# Reading a Nanobody's Interface with Aspartate 1-Decarboxylase

The target is aspartate 1-decarboxylase, and the binder is a nanobody; residues are numbered sequentially along each chain shown.

Target sequence: MRLKILRAKLHQATVTHAALNYHGSLTIDPELMAAVGLHPYEAVTVGNAATGLRGETYVIPGVPGQGQIELNGAMARLGTVGDRLIIMAFADLEPQELPGFKPRVVILDQHNRILEVIDSPPIERAWVDQTPLVDSLGLPSH

Starting nanobody: QVQLVESGGGLVQVGGSLRLSCVVSGSISDIFSMGWYRQAPGKRREMVADITDDGVAFYAGSVKGRFTISRDNAKKTSYLQMNNVKPEDTGVYYCRLISKKIYWGQGTQVTVSS

Predicted structure:
């Protein structure tokens, strides 16, 4: 039995470009990919806080340091430049892999720079510690 | 207290090689990302390479094929192998890591001369 567990999240990612005439994908600055461990071609779920739309696509790396968050092809219907996104990847974990597991979550500023690294508790402590996690709307825990 | 200590910087001739090391000391666990950034005079600090704890490496286009990043998780150390260096590789090289927060080293100078 495997459980689908949040593995990585880029919170409040600002769309920097949207183009319908490209192959469907989500381009992400490699610095952001590395910060949460997103791999090229990894499947992600994307939510747009401005429109409420959700979609699934794969990630491709952009140019490091430019803060690229680009909606390509059909993904361009998900939002427009300036919209804030929640980008999530999930892992399929066996029960034996749960101990010590924690998601890698960063909150981005309006220029897609890392504003905060969220120190999530591991799964076995998430029930008791009640450490504030960044919620699905990206509201700060402070 | 966590400290990042860079070493291996210095003077290198064009086309030469250097190996930078970053050793993490102090009480730290769960080092997710280890990376190298550089800053040339008058320029912004830019990513050179980054490697995740599962071994996925990311490179700036300007260094791809010439530089190699690696890490030793047991020693809490990252390495940047710089081959075929060019004058534009001159700058201060900083180690960065992501754990429960972002940590930076103090930097090591690399100077490429003809």
């Amino acid at each position: 039995m495997r459980l689908k567990i949040l593995r990585a999240k880029l919170h409040q990612a600002t769309v920097t470009h949207a183009a319908l005439n490209y192959h469907g994908s989500l381009t992400i600055d490699p610095e952001l990919m590395a910060a949460v461990g997103l791999h090229p071609y990894e499947a992600v779920t994307v939510g747009n806080a401005a429109t409420g739309l959700r979609g699934e696509t794969y990630v491709i790396p952009g140019v490091p340091g430019q803060g690229q968050i680009e909606l390509n092809g059909a993904m361009a219907r998900l939002g427009t430049v300036g919209d804030r996104l929640i980008i999530m990847a999930f892992a399929d974990l066996e029960p034996q892999e749960l101990p010590g597991f924690k998601p890698r979550v960063v909150i981005l500023d309006q220029h897609n720079r890392i504003l905060e690294v969220i120190d999530s508790p591991p799964i076995e402590r998430a029930w008791v510690d009640q450490t504030p996690l960044v919620d699905s709307l990206g509201l700060p825990s402070h | 207290q966590v400290q990042l200590v860079e070493s291996g910087g210095g003077l290198v001739q064009v086309g030469g090689s250097l190996r930078l090391s970053c050793v993490v000391s102090g009480s730290i666990s769960d080092i997710f990302s280890m990376g190298w950034y550089r800053q040339a005079p008058g320029k912004r600090r830019e990513m050179v390479a980054d490697i995740t704890d599962d071994g996925v490496a990311f490179y700036a286009g300007s260094v791809k094929g010439r530089f190699t990043i690696s890490r030793d998780n047991a020693k809490k150390t990252s390495y940047l192998q710089m081959n075929n260096v060019k004058p534009e590789d001159t700058g201060v090289y900083y180690c960065r890591l992501i754990s429960k927060k972002i940590y930076w080293g103090q930097g090591t100078q690399v100077t490429v001369s003809s």

Every structure and every binding effect described here is computed, and none has been measured.

## CDR2 against the Pro30–Ala34 helix

What happens when Phe58→Tyr/Tyr59→His/Ile98→Leu changes two neighbors in CDR2 and one residue in CDR3? The variant is predicted to be severely damaging, so the starting design remains the reference. There, Phe58 lies against the target's Pro30, Met33 and Ala34, Tyr59 only grazes Pro64, and Ile98 covers Ala35 and Val117. The model finds no reliable placement for the variant. Polar groups added beside a greasy helix may contribute, but the three replacements can't be separated.

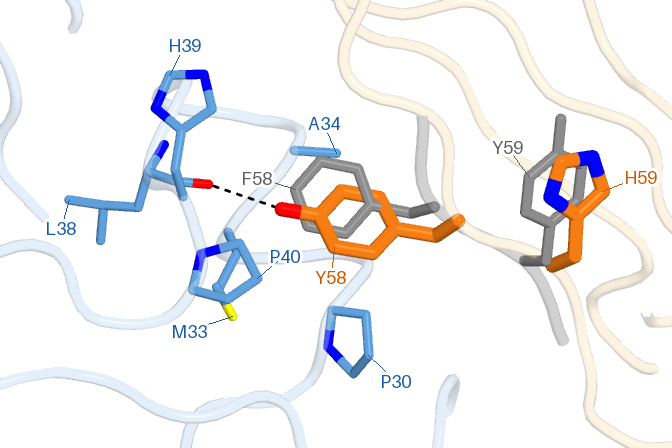
Phe58→Tyr and Tyr59→His near the target's Pro30, Met33 and Ala34, with old side chains in gray, new ones in orange and target residues in blue. Here and below, any dashes link polar atoms that lie close in one sampled model; a bond that most other predictions lack is treated as absent in the text.

Can smaller side chains do the same work, in Asp30→Ser/Val56→Ala/Phe58→Val? This too is predicted to be highly damaging, and the reference stands. Asp30, in CDR1, forms salt bridges with the target's Lys102 and Arg104; Val56, in CDR2, touches His39; Phe58 covers the helix. The variant gives up a negative charge and trims two nonpolar side chains, a plausible reason for losing a dependable pose, though no single replacement can be blamed.

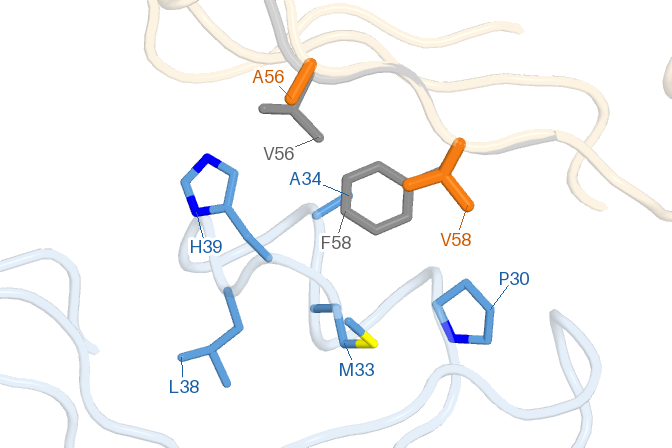
Phe58→Val and Val56→Ala, laid onto the earlier design's pose, near the target's Pro30, Ala34 and His39.

Does leucine suit three nonpolar positions at once, as in Phe32→Leu/Phe58→Leu/Ile98→Leu? The prediction is again strongly damaging, with no change of reference. Phe32, in CDR1, rests on the target's Ala35, Val36, Gly37 and Arg104, while Phe58 and Ile98 cover the helix and Val117. Two aromatic rings disappear together, which may cost contact area, but the model offers no trustworthy pose to show which loss matters.

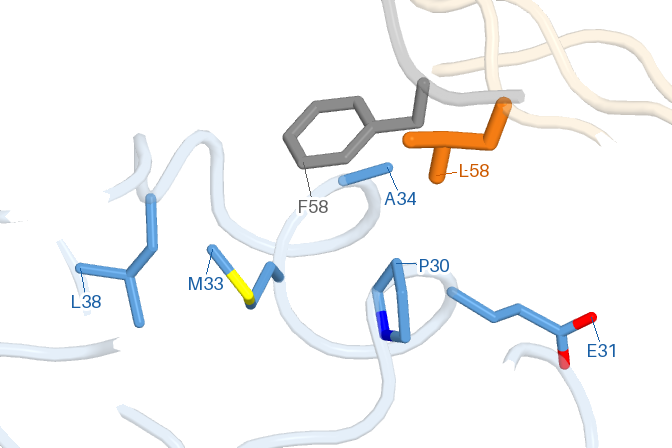
Phe58→Leu beside the target's Pro30, Glu31 and Ala34.

## CDR1 beside Lys102 and Arg104

Could large aromatic rings replace two acidic side chains, in Asp30→Trp/Asp54→Tyr? The pair is predicted to be very damaging, and the starting design is kept. Asp30 makes the salt bridges to the target's Lys102 and Arg104, and Asp54, in CDR2, hydrogen-bonds to His39. Neither tryptophan nor tyrosine carries the negative charge that pairs with those basic residues, a likely handicap, although the pose is too uncertain to confirm it.

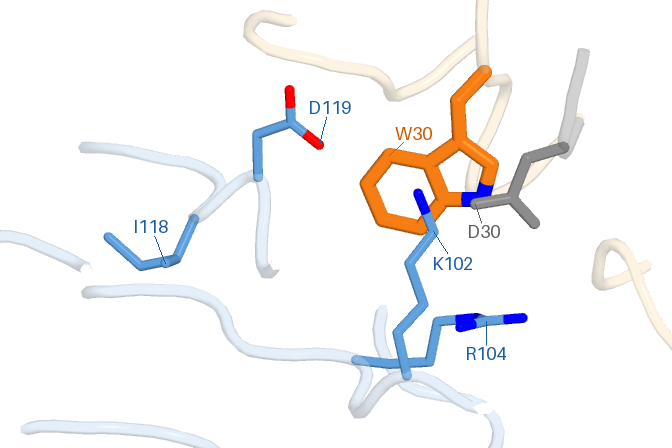
Asp30→Trp beside the target's Lys102, Arg104 and Asp119.

## Three loops around Glu31 and Ala35

What if all three loops change together, through Ser33→Met/Phe58→Leu/Lys100→Ser? This variant is predicted to be advantageous and becomes the new reference. In CDR1, Ser33 barely reaches the target's Ala34, whereas Met33 covers Glu31, Ala34 and Ala35. Leu58 contacts Pro30, Glu31 and Pro64, and Ser100, in CDR3, stays against Asp119 as Lys100 did. The whole pose shifts: Met47 gains Gly65, Asp50 moves close to Glu31 despite their like charges, Asp30 loses both salt bridges, and Phe32 lets go of Ala35. Met33's added nonpolar surface probably helps, but the gain belongs to the trio.

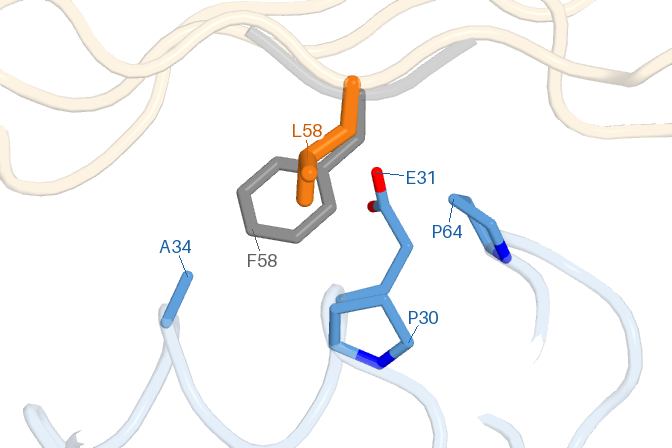
Phe58→Leu near the target's Pro30, Glu31, Ala34 and Pro64, with the old binder laid onto the new pose.

With that pose in place, how does Ile98→Leu behave by itself? It is predicted to be advantageous, and it is carried forward. Ile98 only skims the target's Ala35, Ile114 and Val117; Leu98 settles on Ala35, and Phe32 regains that same residue. In exchange, Met47 leaves Glu31 and Ile102 leaves Val117. Leucine is the same size as isoleucine but differently branched, so a better fit against small Ala35 is a reasonable inference. This replacement also appears in two failed combinations made from the starting design, so its benefit may depend on its surroundings.

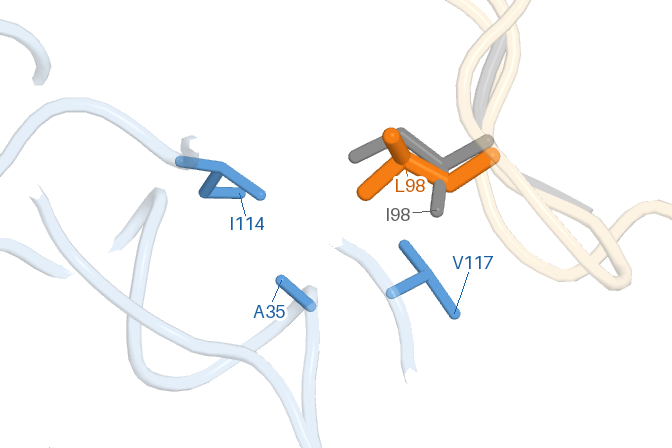
Ile98→Leu near the target's Ala35, Ile114 and Val117.

Does the interface accept Phe32→Val/Met33→Pro/Leu58→Phe, which reshapes CDR1 and restores the original residue at 58? No: the prediction is heavily damaging, and the reference is unchanged. Before the change, Phe32 touches the target's Ala35 and Arg104, Met33 spans Glu31, Ala34 and Ala35, and Leu58 leans on Pro30. Proline is rigid and lacks methionine's long side chain, so it may disturb CDR1, but the combination hides each replacement's share, and no pose can be trusted.

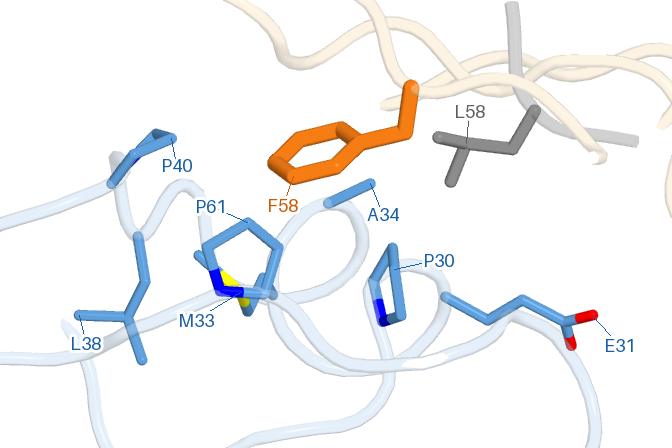
Leu58→Phe near the target's Pro30, Glu31 and Ala34.

## The end of CDR3 near Ile114 and Glu116

How much does one carbon matter at Ile102→Val? Very little: the replacement is predicted to be tolerated, without improving on the reference. Ile102, in CDR3, touches the target's Ile114 and Glu116; Val102 keeps Glu116 but lets go of Ile114, which Leu98 then picks up. Valine is a slightly smaller nonpolar side chain, and the neighboring contact may make up for the trim.

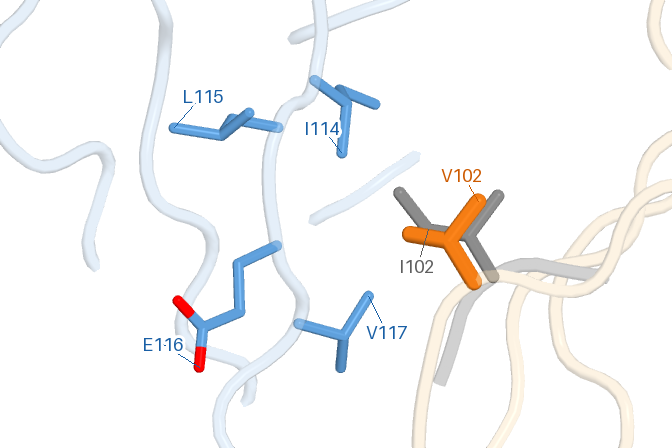
Ile102→Val beside the target's Ile114 and Glu116.

## Phe32 between Ala35 and Arg104

Can CDR1 lose its aromatic side chain while CDR2 gains a positive charge, in Phe32→Gly/Thr52→Arg? The pair is predicted to be profoundly damaging, and the reference holds. Phe32 rests on the target's Ala35 and Arg104, while Thr52 just brushes Ala34. Glycine has no side chain to cover either Phe32 contact, and long, charged arginine is a poor match for small, nonpolar Ala34. Either change could be responsible for the missing reliable pose.

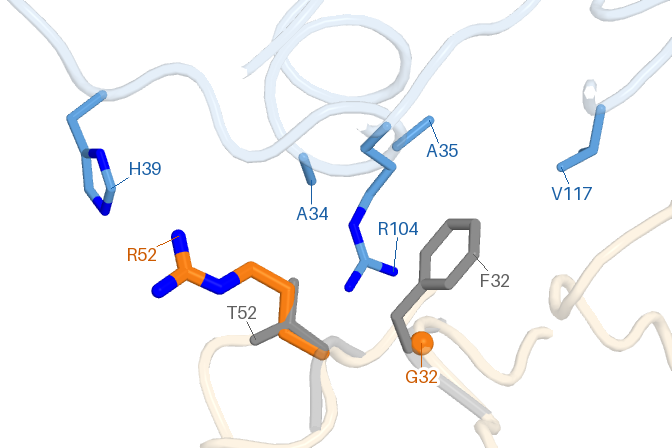
Thr52→Arg and Phe32→Gly, laid onto the earlier design's pose, near the target's Ala34, Ala35 and Arg104.

Is a smaller nonpolar residue enough at this position, in Phe32→Val/Tyr59→Ile? Here the prediction is neutral: the pair is tolerated, and the reference is retained. Val32 still touches the target's Ala35 but no longer Arg104, and Ile59 grazes Pro64 just as Tyr59 does. Met47 gains Glu31 and Leu98 gains Ile114, while Ile102 loses Glu116. These exchanges may roughly balance.

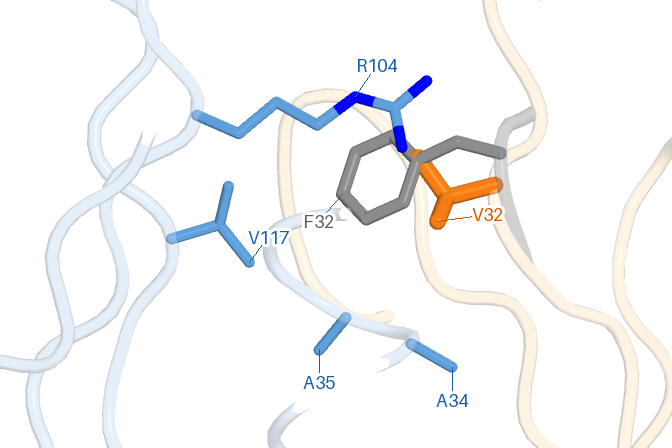
Phe32→Val near the target's Ala35, Arg104 and Val117.

## The edge formed by Pro30, Pro64 and Asp119

What do added acids do in Leu58→Glu/Tyr59→His/Ser100→Asp? They come with a prediction of major damage, and the reference stays put. Leu58 sits on the target's Pro30, Tyr59 skims Pro64, and Ser100 rests against Asp119. Glu58 would bring negative charge near Glu31, and Asp100 would do so beside Asp119, so repulsion is a plausible cause. With no firm pose and three simultaneous changes, it remains an inference.

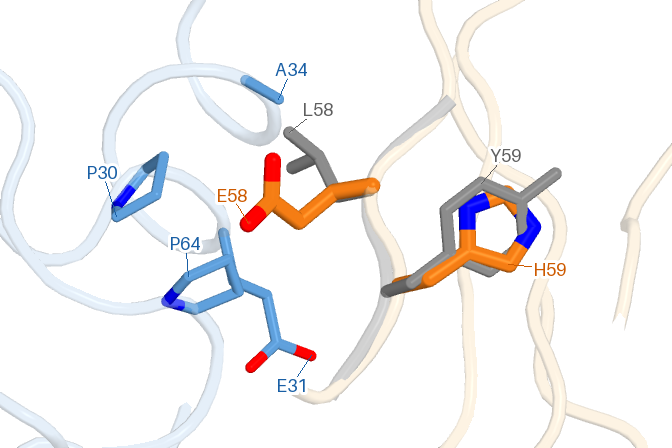
Leu58→Glu and Tyr59→His, laid onto the earlier design's pose, near the target's Pro30, Glu31 and Pro64.

Does swapping an aromatic residue from CDR1 to CDR2 work, as Phe32→Leu/Leu58→Tyr? It is predicted to be gravely damaging, so nothing is carried forward. The reference has Phe32 on the target's Ala35 and Arg104 and Leu58 on Pro30. Tyrosine adds bulk and a polar hydroxyl at the Pro30 contact, which may fit poorly, but Leu32 changes at the same time and the modelled placement is unreliable.

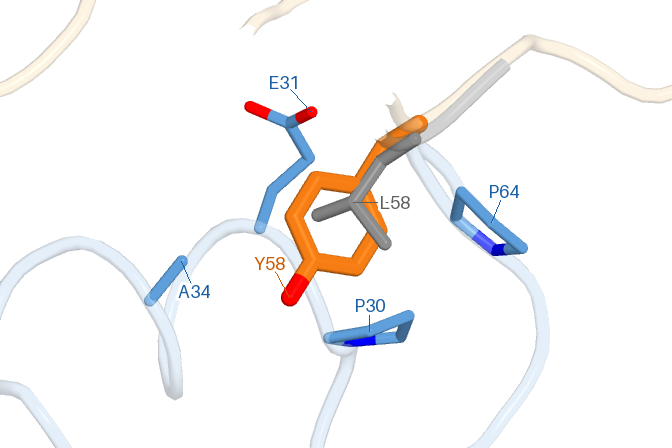
Leu58→Tyr beside the target's Pro30, Glu31 and Pro64.

What does flexible methionine do in Tyr59→Met? It is predicted to be tolerated, leaving the reference in place. Like Tyr59 before it, Met59 makes only marginal contact with the target's Pro64. Met47 gains Glu31, yet the overall prediction hardly moves. A residue this peripheral probably has little influence.

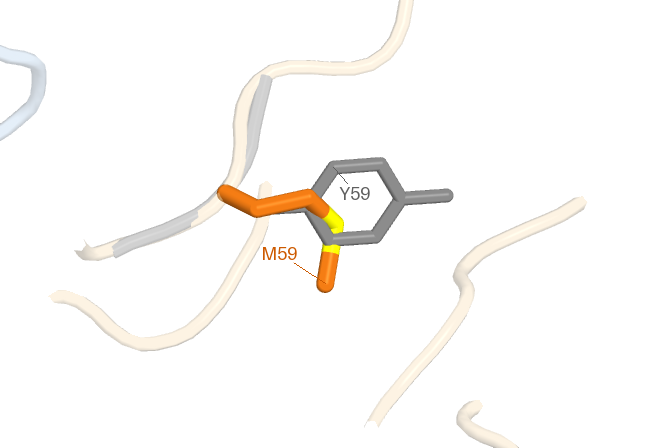
Tyr59→Met, where no target residue is close enough to be drawn.

And a larger ring at the same place, Tyr59→Trp? This is also predicted to be tolerated, with no new reference. Trp59 still only grazes the target's Pro64, and no other contact changes. The extra aromatic surface apparently finds little to cover.

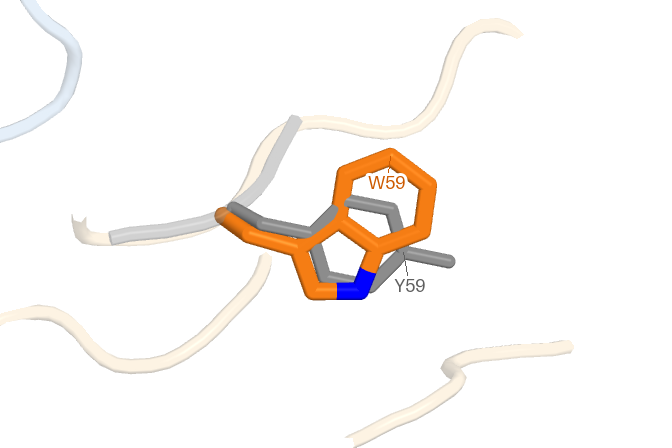
Tyr59→Trp, where no target residue is close enough to be drawn.

## CDR2 near Ala34 and CDR1 near Arg104

Can two CDR2 residues without steady target contacts still matter, in Val56→Leu/Ala57→Thr? The pair is predicted to be advantageous and becomes the reference. Leu56 now lightly touches the target's Ala34, Thr57 still makes no steady contact, and Met47 regains Glu31. Leucine's longer nonpolar side chain may help it reach Ala34, but these modest changes don't fully explain the gain, nor do they divide the credit.

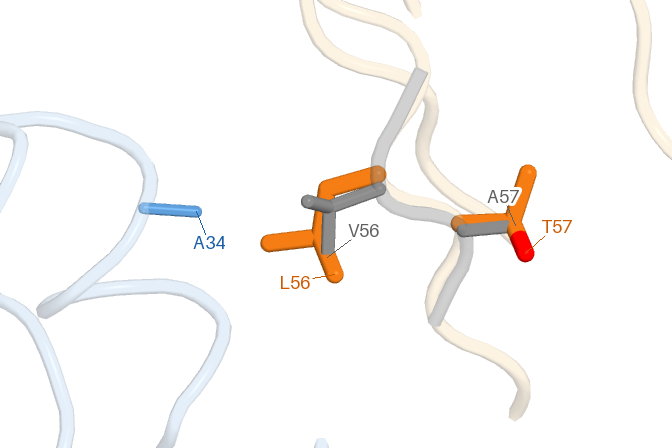
Val56→Leu and Ala57→Thr near the target's Ala34.

Would a hydroxyl improve the CDR1 ring, in Phe32→Tyr? The replacement is predicted to be tolerated, but it doesn't displace the reference. Phe32 touches the target's Ala35, Arg104 and Val117; Tyr32 keeps only Arg104. Retaining the aromatic ring may preserve enough of the interaction to offset the lost nonpolar contacts.

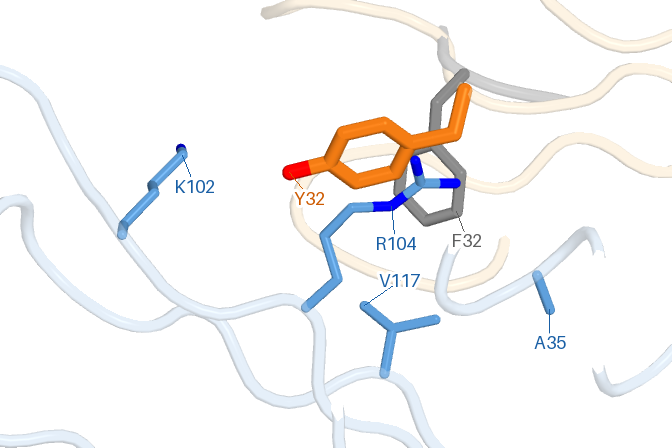
Phe32→Tyr near the target's Ala35, Arg104 and Val117.

## The assembled interface

The overall best is therefore the Val56→Leu/Ala57→Thr variant, which also carries Met33, Leu58, Leu98 and Ser100. It is predicted to be far better than the starting design, with a confident modelled pose.

Final nanobody: QVQLVESGGGLVQVGGSLRLSCVVSGSISDIFMMGWYRQAPGKRREMVADITDDGLTLYAGSVKGRFTISRDNAKKTSYLQMNNVKPEDTGVYYCRLLSSKIYWGQGTQVTVSS

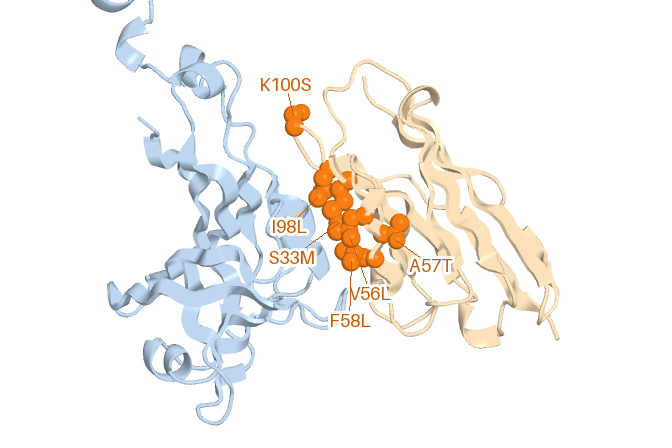
The whole final complex, with the target in pale blue, the binder in pale orange and the side chains that differ from the start as orange spheres.

## What this target wants from a binder

The predictions favor a nonpolar surface against the target's Pro30–Ala35 helix, with charge placed selectively around it. Met33 spans Glu31, Ala34 and Ala35, and Leu58 covers Pro30 and Glu31. Both arrive in a successful trio, so their separate value is unproven. Leu98, on Ala35, has the clearest support because it helps alone, though only in the shifted pose.

At position 32, phenylalanine is a sound choice. Tyrosine is tolerated, as is valine alongside Ile59; glycine and leucine appear only in failed combinations. Position 59 accepts isoleucine, methionine or tryptophan, while histidine is seen only in failures. Position 102 accepts isoleucine or valine.

Glu31 is the main polar anchor: in the final model, the binder's Arg96 forms a salt bridge with it and Tyr37 a hydrogen bond. Asp50 lies close to it with like charge, as Arg44 does to the target's Arg113, so both are reasonable places to test other residues. Ser100 suits the space beside Asp119, where another acid looks risky. The predictions also advise caution with proline at 33, arginine at 52, and tyrosine, valine or glutamate at 58, though each fails only in company.